# Substitutions in an antibody against nuclear transport factor 2

The target is nuclear transport factor 2 from Periophthalmus magnuspinnatus: MFSQKQHQEEAQQVGSQFVRYYYNLFDTDRQQLQNLYTPESLLYWHGEVCRGSTQISSGITNLPFNKIVHVITTDDHQLTPQNYILSMVIGQLQMDSNRPVNFHETFLLKKESQSWMLINQAFRFTS

The starting antibody Fv, numbered sequentially along each chain, is: VH: QVQLLESGAVLARPGTSVKISCKASGFTYKYGITHWVKQRPGQGLEWIGGNLPSFGATMYDPKFQGRVTITADTSTSTVFMELSSLRSEDTAVYYCARTGPSGEIYWGQGTLVTVSS VL: DIQMTQSPSSLSASVGDRVTITCKASQDVYNYLSWYQQKPEKAPKSLIYYAKNLADGVPSRFSGSGSGTDYTLTISSLQPEDFATYYCLQDFRLRLTFGGGTKVEIK

Backbone model:
């Protein structure tokens, strides 16, 4: 159906721009990430859960590094049956002068009014 | 067909404001970063700022501190740039530019702003 | 802030020549590097995105290469319509930064 294909293309475009925007903020001004979350948002970081924009932002801000760069290797985006955007990222990151490490991150976006909000997120380093 | 159409040339006096527009067709407005870029006569390109309407985000170069406001109207697929307190060095062509989903950059035709005392 | 250094600033060439233009970034831009063409009093026209991908409608005589901090635009056989100024830009950080341009003039 033409409108279904258009919605899938929308999810790919929004998801791709979101992950680039997310990592730009993370790498340059990670305190601003709080604005992407809701009170109901969940972040799983290696199985540990942060709930809501304040706790998630505090967890990210307190990570032990001075500089970080995320580089996306592959990202995939799809529209869920609930019209959320499910995004998957595989990439590399480098904290300070350490060796780059591989990571996987998943995002779930929900459209609220005029903008998309990050409601579920899971992050892991990969071996 | 992807196209960016900018508003017409403006002649302005120093100390006044100008608001110019960039209308997109063939894009879904909310998917692309819309950038504003300045080019003075015989010179290269200078980034002014950008707008990501899908996330309610706007970014500015510090050089344009408080003089530039970028806004968007999603119903008309139009992004605006307002530049206030105009000076003679603001005489330039102003381009809008938009990144597509594959990273290709599309450019508007440019808007000449002339600031003349 | 990522600075882009482009060389040469100008060159003279004849129709049929191979032209090579380089762009160096102050830090890795991870292939988020584009090339565009601009003729006098015209809008820029996109040529290459993501370091090496040809934009729609761009002739195959244009190609991009490089990685890390060092990138190259090549025109394999210069045509009369190719006399213009060429710019690189990066968008790895969402802020765009631009090379100073390379003016390609007829000999």

All structures and binding effects here come from computation, not experiment.

## Mutant 1

VH changes K to R at position 30 and Y to M at 31, and VL changes L to G at 94. VH K30 lies near target K111, VH Y31 hydrogen-bonds to target E10, and VL L94 rests against target Y21 and N24. Which way would binding move?

Sharply downward, most likely, with no reliable placement of the antibody. Losing the tyrosine ring and leucine side chain may strip away support, but the effects cannot be separated.

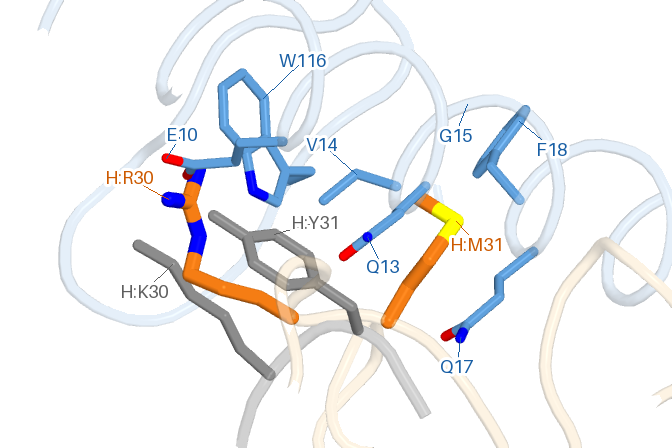
VH Y31M and K30R overlaid on the earlier pose near target E10, Q13 and V14, with old side chains gray, new ones orange and target residues blue. Only one of the repeated predictions is pictured each time, with dashes for its possible hydrogen bonds; some don't hold up in repeat predictions, and the text doesn't count them.

## Mutant 2

VH changes S to A at position 54, T to E at 99 and G to D at 103. S54 hydrogen-bonds backbone to backbone with target W116, T99 grazes target Q17, and G103 has no lasting contact. Do these substitutions disrupt association?

No, predicted association improves, making this the running best. VH A54 keeps the backbone bond and adds nonpolar contact with target V14. VH E99 forms a salt bridge with target R20, while VL D91 loses its own. Either new contact could help; VH D103 makes none.

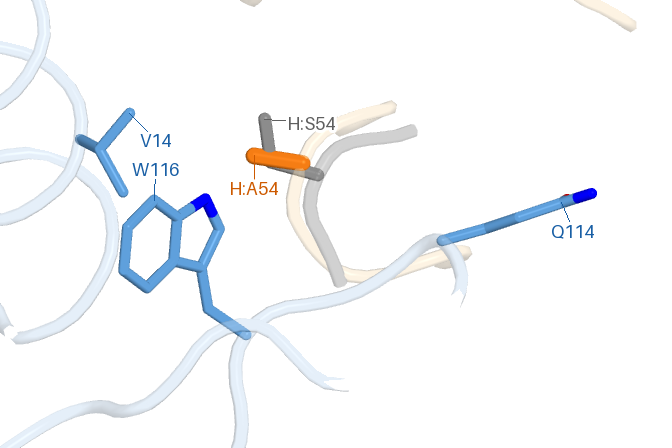
VH S54A beside target V14, Q114 and W116.

## Mutant 3

VH changes G to S at position 56, which skims target S115. VL changes F to R at 92, which leans on target V69 and V71. Is this mutant at least as good as the running best?

Yes, it is predicted to surpass it and takes over. VL R92 hydrogen-bonds to the target's I72 backbone and pairs with its D75, while VH S56 remains peripheral. Arginine plausibly suits this strand's polar groups, though it is not tested alone.

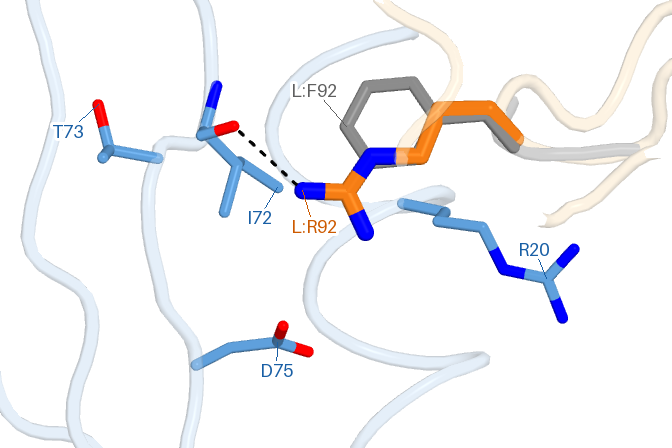
VL F92R near target R20, I72 and D75, with the old binder overlaid on the new pose.

## Mutant 4

VH changes Y to F at position 31 and L to D at 52. Y31 now hydrogen-bonds to target K111 and W116, and L52 lies against target Y21. Where would binding go?

Far down, the prediction says, and no convincing complex emerges. Removing a bonding hydroxyl or setting a charge against an aromatic ring could each be costly.

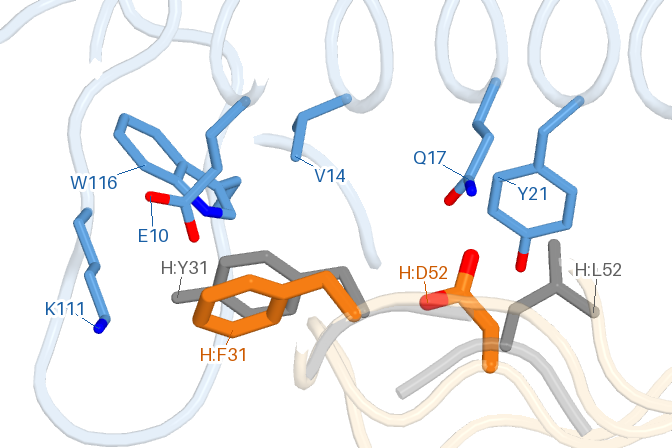
VH Y31F and L52D overlaid on the earlier pose near target Y21, K111 and W116.

## Mutant 5

VL changes R to Y at position 93 in CDR-L3, which only brushes target R20, V69 and H70. Does this disrupt association?

No, modelled association is promoted, and tyrosine joins the running best. It lightly touches target R20, V71 and I72, so contacts explain little. Removing a positive charge near target R20 may help.

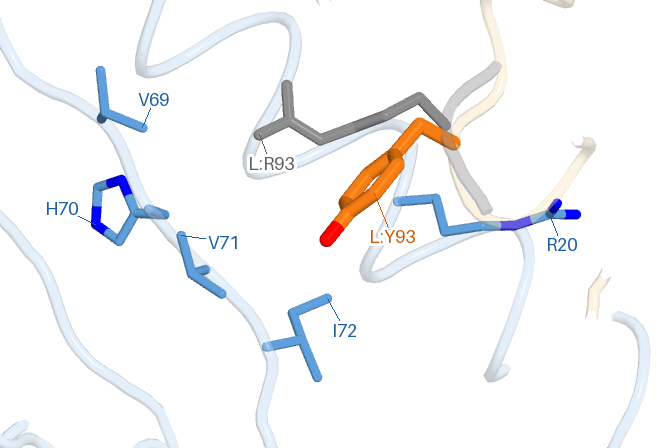
VL R93Y near target R20, V71 and I72.

## Mutant 6

VH changes K to T at position 30 and I to V at 33, and VL changes R to P at 95. VH K30 neighbors target K111, VH I33 meets target Q17, and VL R95 has no regular partner. Does this mutant match the running best?

No, predicted binding falls short. VH V33 still meets target Q17, but the antibody shifts and VH P101 loses its backbone bond to target Q13. The proline might reshape CDR-L3.

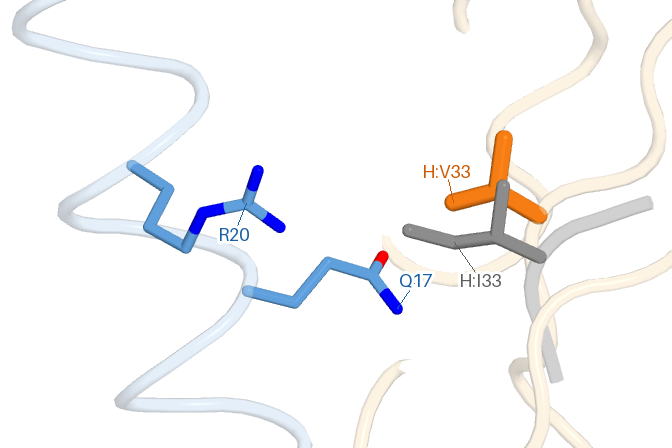
VH I33V beside target Q17 and R20.

## Mutant 7

VH changes Y to F at position 29 and A to L at 54. Y29 hydrogen-bonds to target Q17, and A54 sits against target V14 and W116. Which direction would binding take?

Steeply downward, most likely, with no dependable binding position. Phenylalanine lacks the hydroxyl, and leucine may crowd the backbone pairing with target W116.

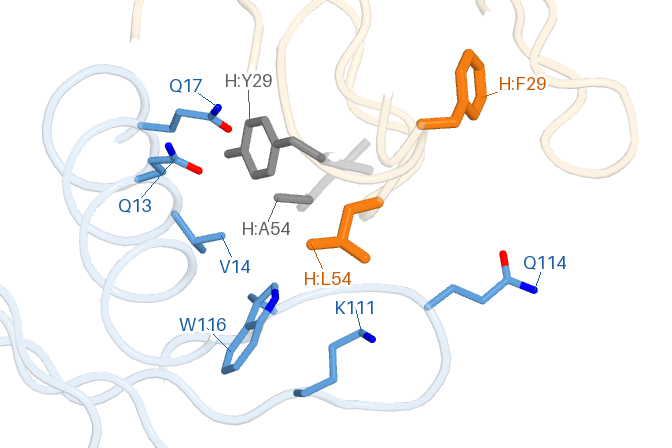
VH A54L and Y29F overlaid on the earlier pose near target V14, Q17 and W116.

## Mutant 8

VH changes Y to T at position 29 and L to V at 52. Y29 contacts target Q13 and Q17, and L52 contacts target Y21. Is association disrupted?

Yes, severely, according to the prediction. VH T29 contacts target E10 and bonds to Q13 instead of Q17, while VH V52 loses touch with the target. Both may be too short for their original partners.

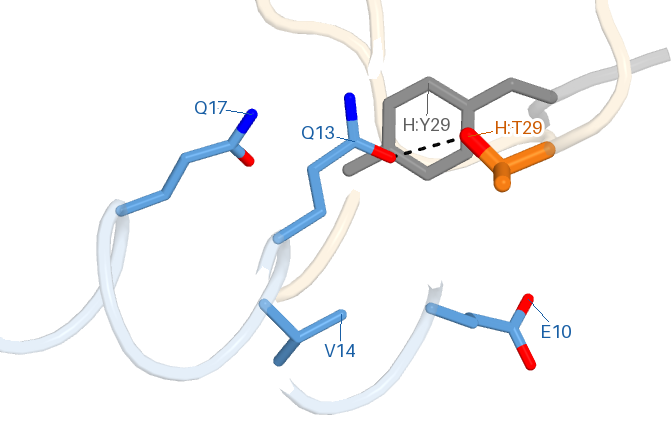
VH Y29T near target E10, Q13 and Q17.

## Mutant 9

VH changes A to I at position 57 and E to Y at 99. A57 nestles against target Y21, and E99 now only grazes target Q17 and R20. Does this mutant measure up to the running best?

No, it is predicted to fall far short, with no credible arrangement on the target. Either added bulk or the lost negative charge could be responsible.

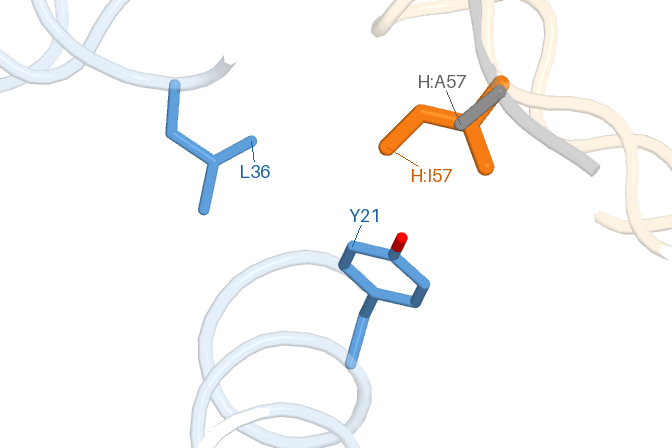
VH A57I near target Y21 and L36.

## Mutant 10

VH changes I to V at position 33 and P to K at 101, and VL changes R to P at 95. VH I33 meets target Q17, the VH P101 backbone bonds to target Q13, and VL R95 lacks a stable contact. How would binding respond?

It most likely drops. VH K101 gains a salt bridge with target E9, but the antibody shifts, losing contacts with target V14, Y21 and W116. Moving prolines may alter both CDR3 loops, outweighing the new charge pair.

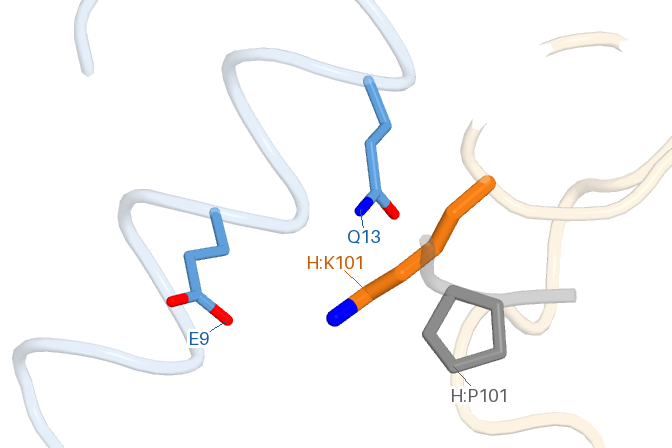
VH P101K beside target E9 and Q13.

## Mutant 11

VH changes K to T at position 30 and I to V at 33, and VL changes L to F at 96. VH K30 is near target K111, VH I33 meets target Q17, and VL L96 has no consistent contact. Do these substitutions disrupt association?

No, computed association improves, and all enter the running best. The new side chains touch little or nothing, but VL D91 regains its salt bridge with target R20, and VL Y93 bonds to the target's I72 backbone. Relieving lysine repulsion may contribute. However, mutant 6 shares both VH substitutions, so the difference lies in VL: P95 probably hurts, F96 may help indirectly, or both.

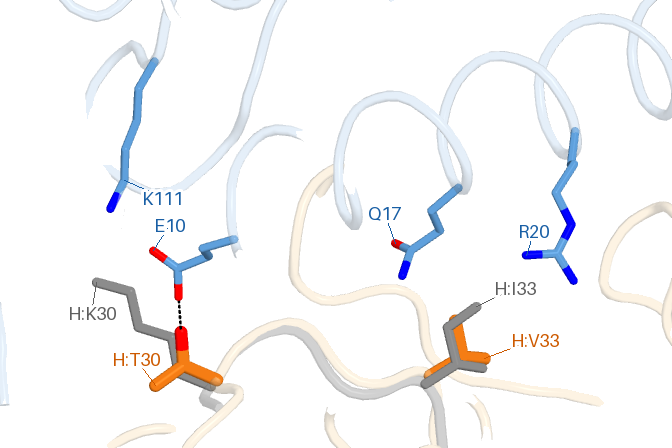
VH K30T and I33V near target E10, Q17 and K111.

## Mutant 12

VH changes E to D at position 99 in CDR-H3, which only skims target Q17. Does this mutant clear the bar set by the running best?

Yes, it roughly matches it in predicted binding, and glutamate stays. Aspartate keeps the charge and faint contact, suggesting that the acid's length matters little.

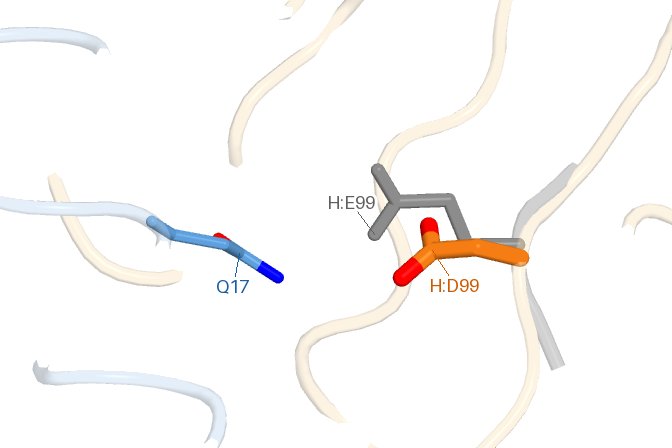
VH E99D near target Q17.

## Mutant 13

VH changes T to Y at position 28, A to L at 54 and F to H at 55. T28 has no firm contact, A54 pairs with the target's W116 backbone, and F55 fits among target V14, Q17, F18 and W116. Where would binding head?

Far downward, most likely, and the antibody finds no trustworthy fit. Histidine may be too polar for this hydrophobic patch, and leucine is again suspect, as in mutant 7.

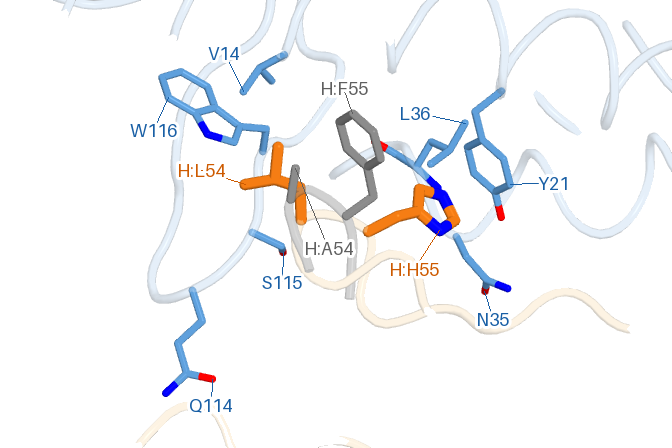
VH F55H and A54L overlaid on the earlier pose near target V14, Y21 and W116.

## Mutant 14

VL changes D to K at position 91, which holds target R20 through a salt bridge and a backbone hydrogen bond. Does this disrupt association?

Yes, predicted association weakens. VL K91 keeps neither interaction, and VL R92 also loses its backbone bond to target R20. The lysine probably repels the arginine that aspartate attracts.

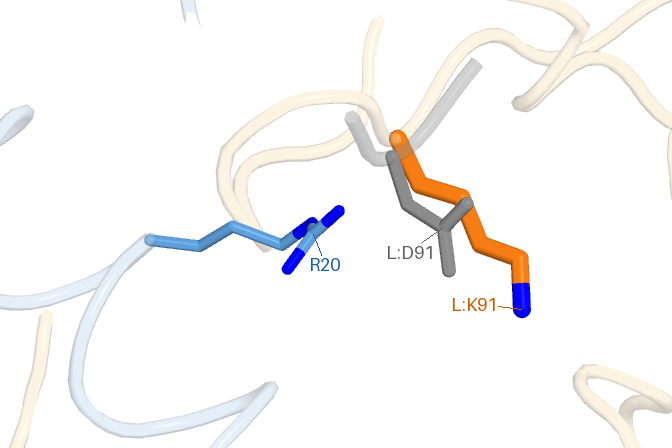
VL D91K beside target R20.

## Mutant 15

VL changes Y to D at position 30, D to Y at 91 and L to I at 94. Y30 covers target V71 and T73, D91 pairs with target R20, and L94 touches target Q17, R20 and Y21. Is this mutant as good as the running best?

No, its predicted binding is far poorer. VL D30 loses contact, VL Y91 keeps only the backbone bond, and VL I94 moves toward target N24. The antibody shifts, and VH Y29 and Y31 lose their bonds to target Q17. Weaker VL anchoring may unsettle both chains.

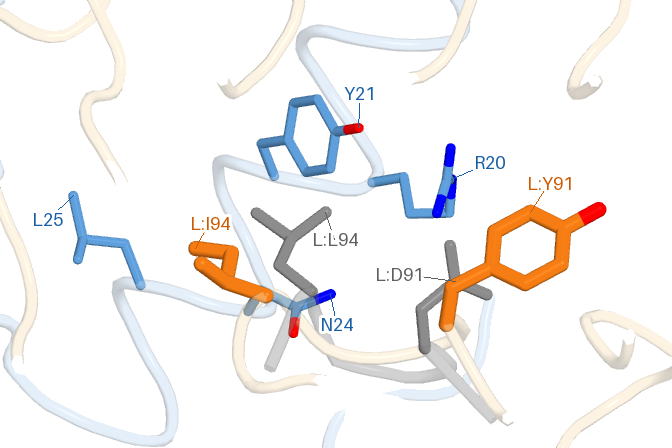
VL L94I and D91Y near target R20, Y21 and N24, with the old binder overlaid on the new pose.

## What the target wants

Mutant 11 is the overall best, carrying forward mutants 2, 3 and 5, and is predicted to bind far better than the start: VH: QVQLLESGAVLARPGTSVKISCKASGFTYTYGVTHWVKQRPGQGLEWIGGNLPAFSATMYDPKFQGRVTITADTSTSTVFMELSSLRSEDTAVYYCAREGPSDEIYWGQGTLVTVSS VL: DIQMTQSPSSLSASVGDRVTITCKASQDVYNYLSWYQQKPEKAPKSLIYYAKNLADGVPSRFSGSGSGTDYTLTISSLQPEDFATYYCLQDRYLRFTFGGGTKVEIK

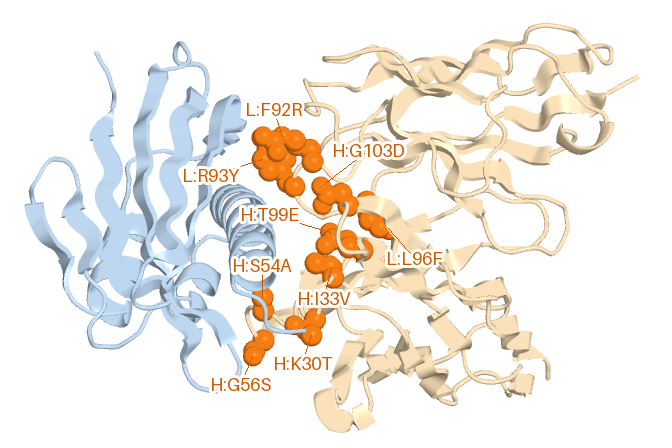
The final complex, with the target pale blue, the binder pale orange and side chains that differ from the start as orange spheres.

Against the target helix and W116, the predictions favor hydrogen-bonding tyrosines at VH 29 and 31, a small residue at VH 54 and phenylalanine at VH 55. Around target Y21, they favor nonpolar VH L52, VH A57 and VL L94. Most of this evidence comes from combined substitutions.

Two preferences are tested alone: an acid rather than lysine at VL 91, facing target R20, and tyrosine over arginine at VL 93. VL Y30, R92 and Y93 hold the target strand from V71 to T73, and either acid serves at VH 99.

The predictions argue against reversing the charge at VL 91, adding bulk at VH 54, removing the tyrosine hydroxyls in CDR-H1 and placing proline at VL 95.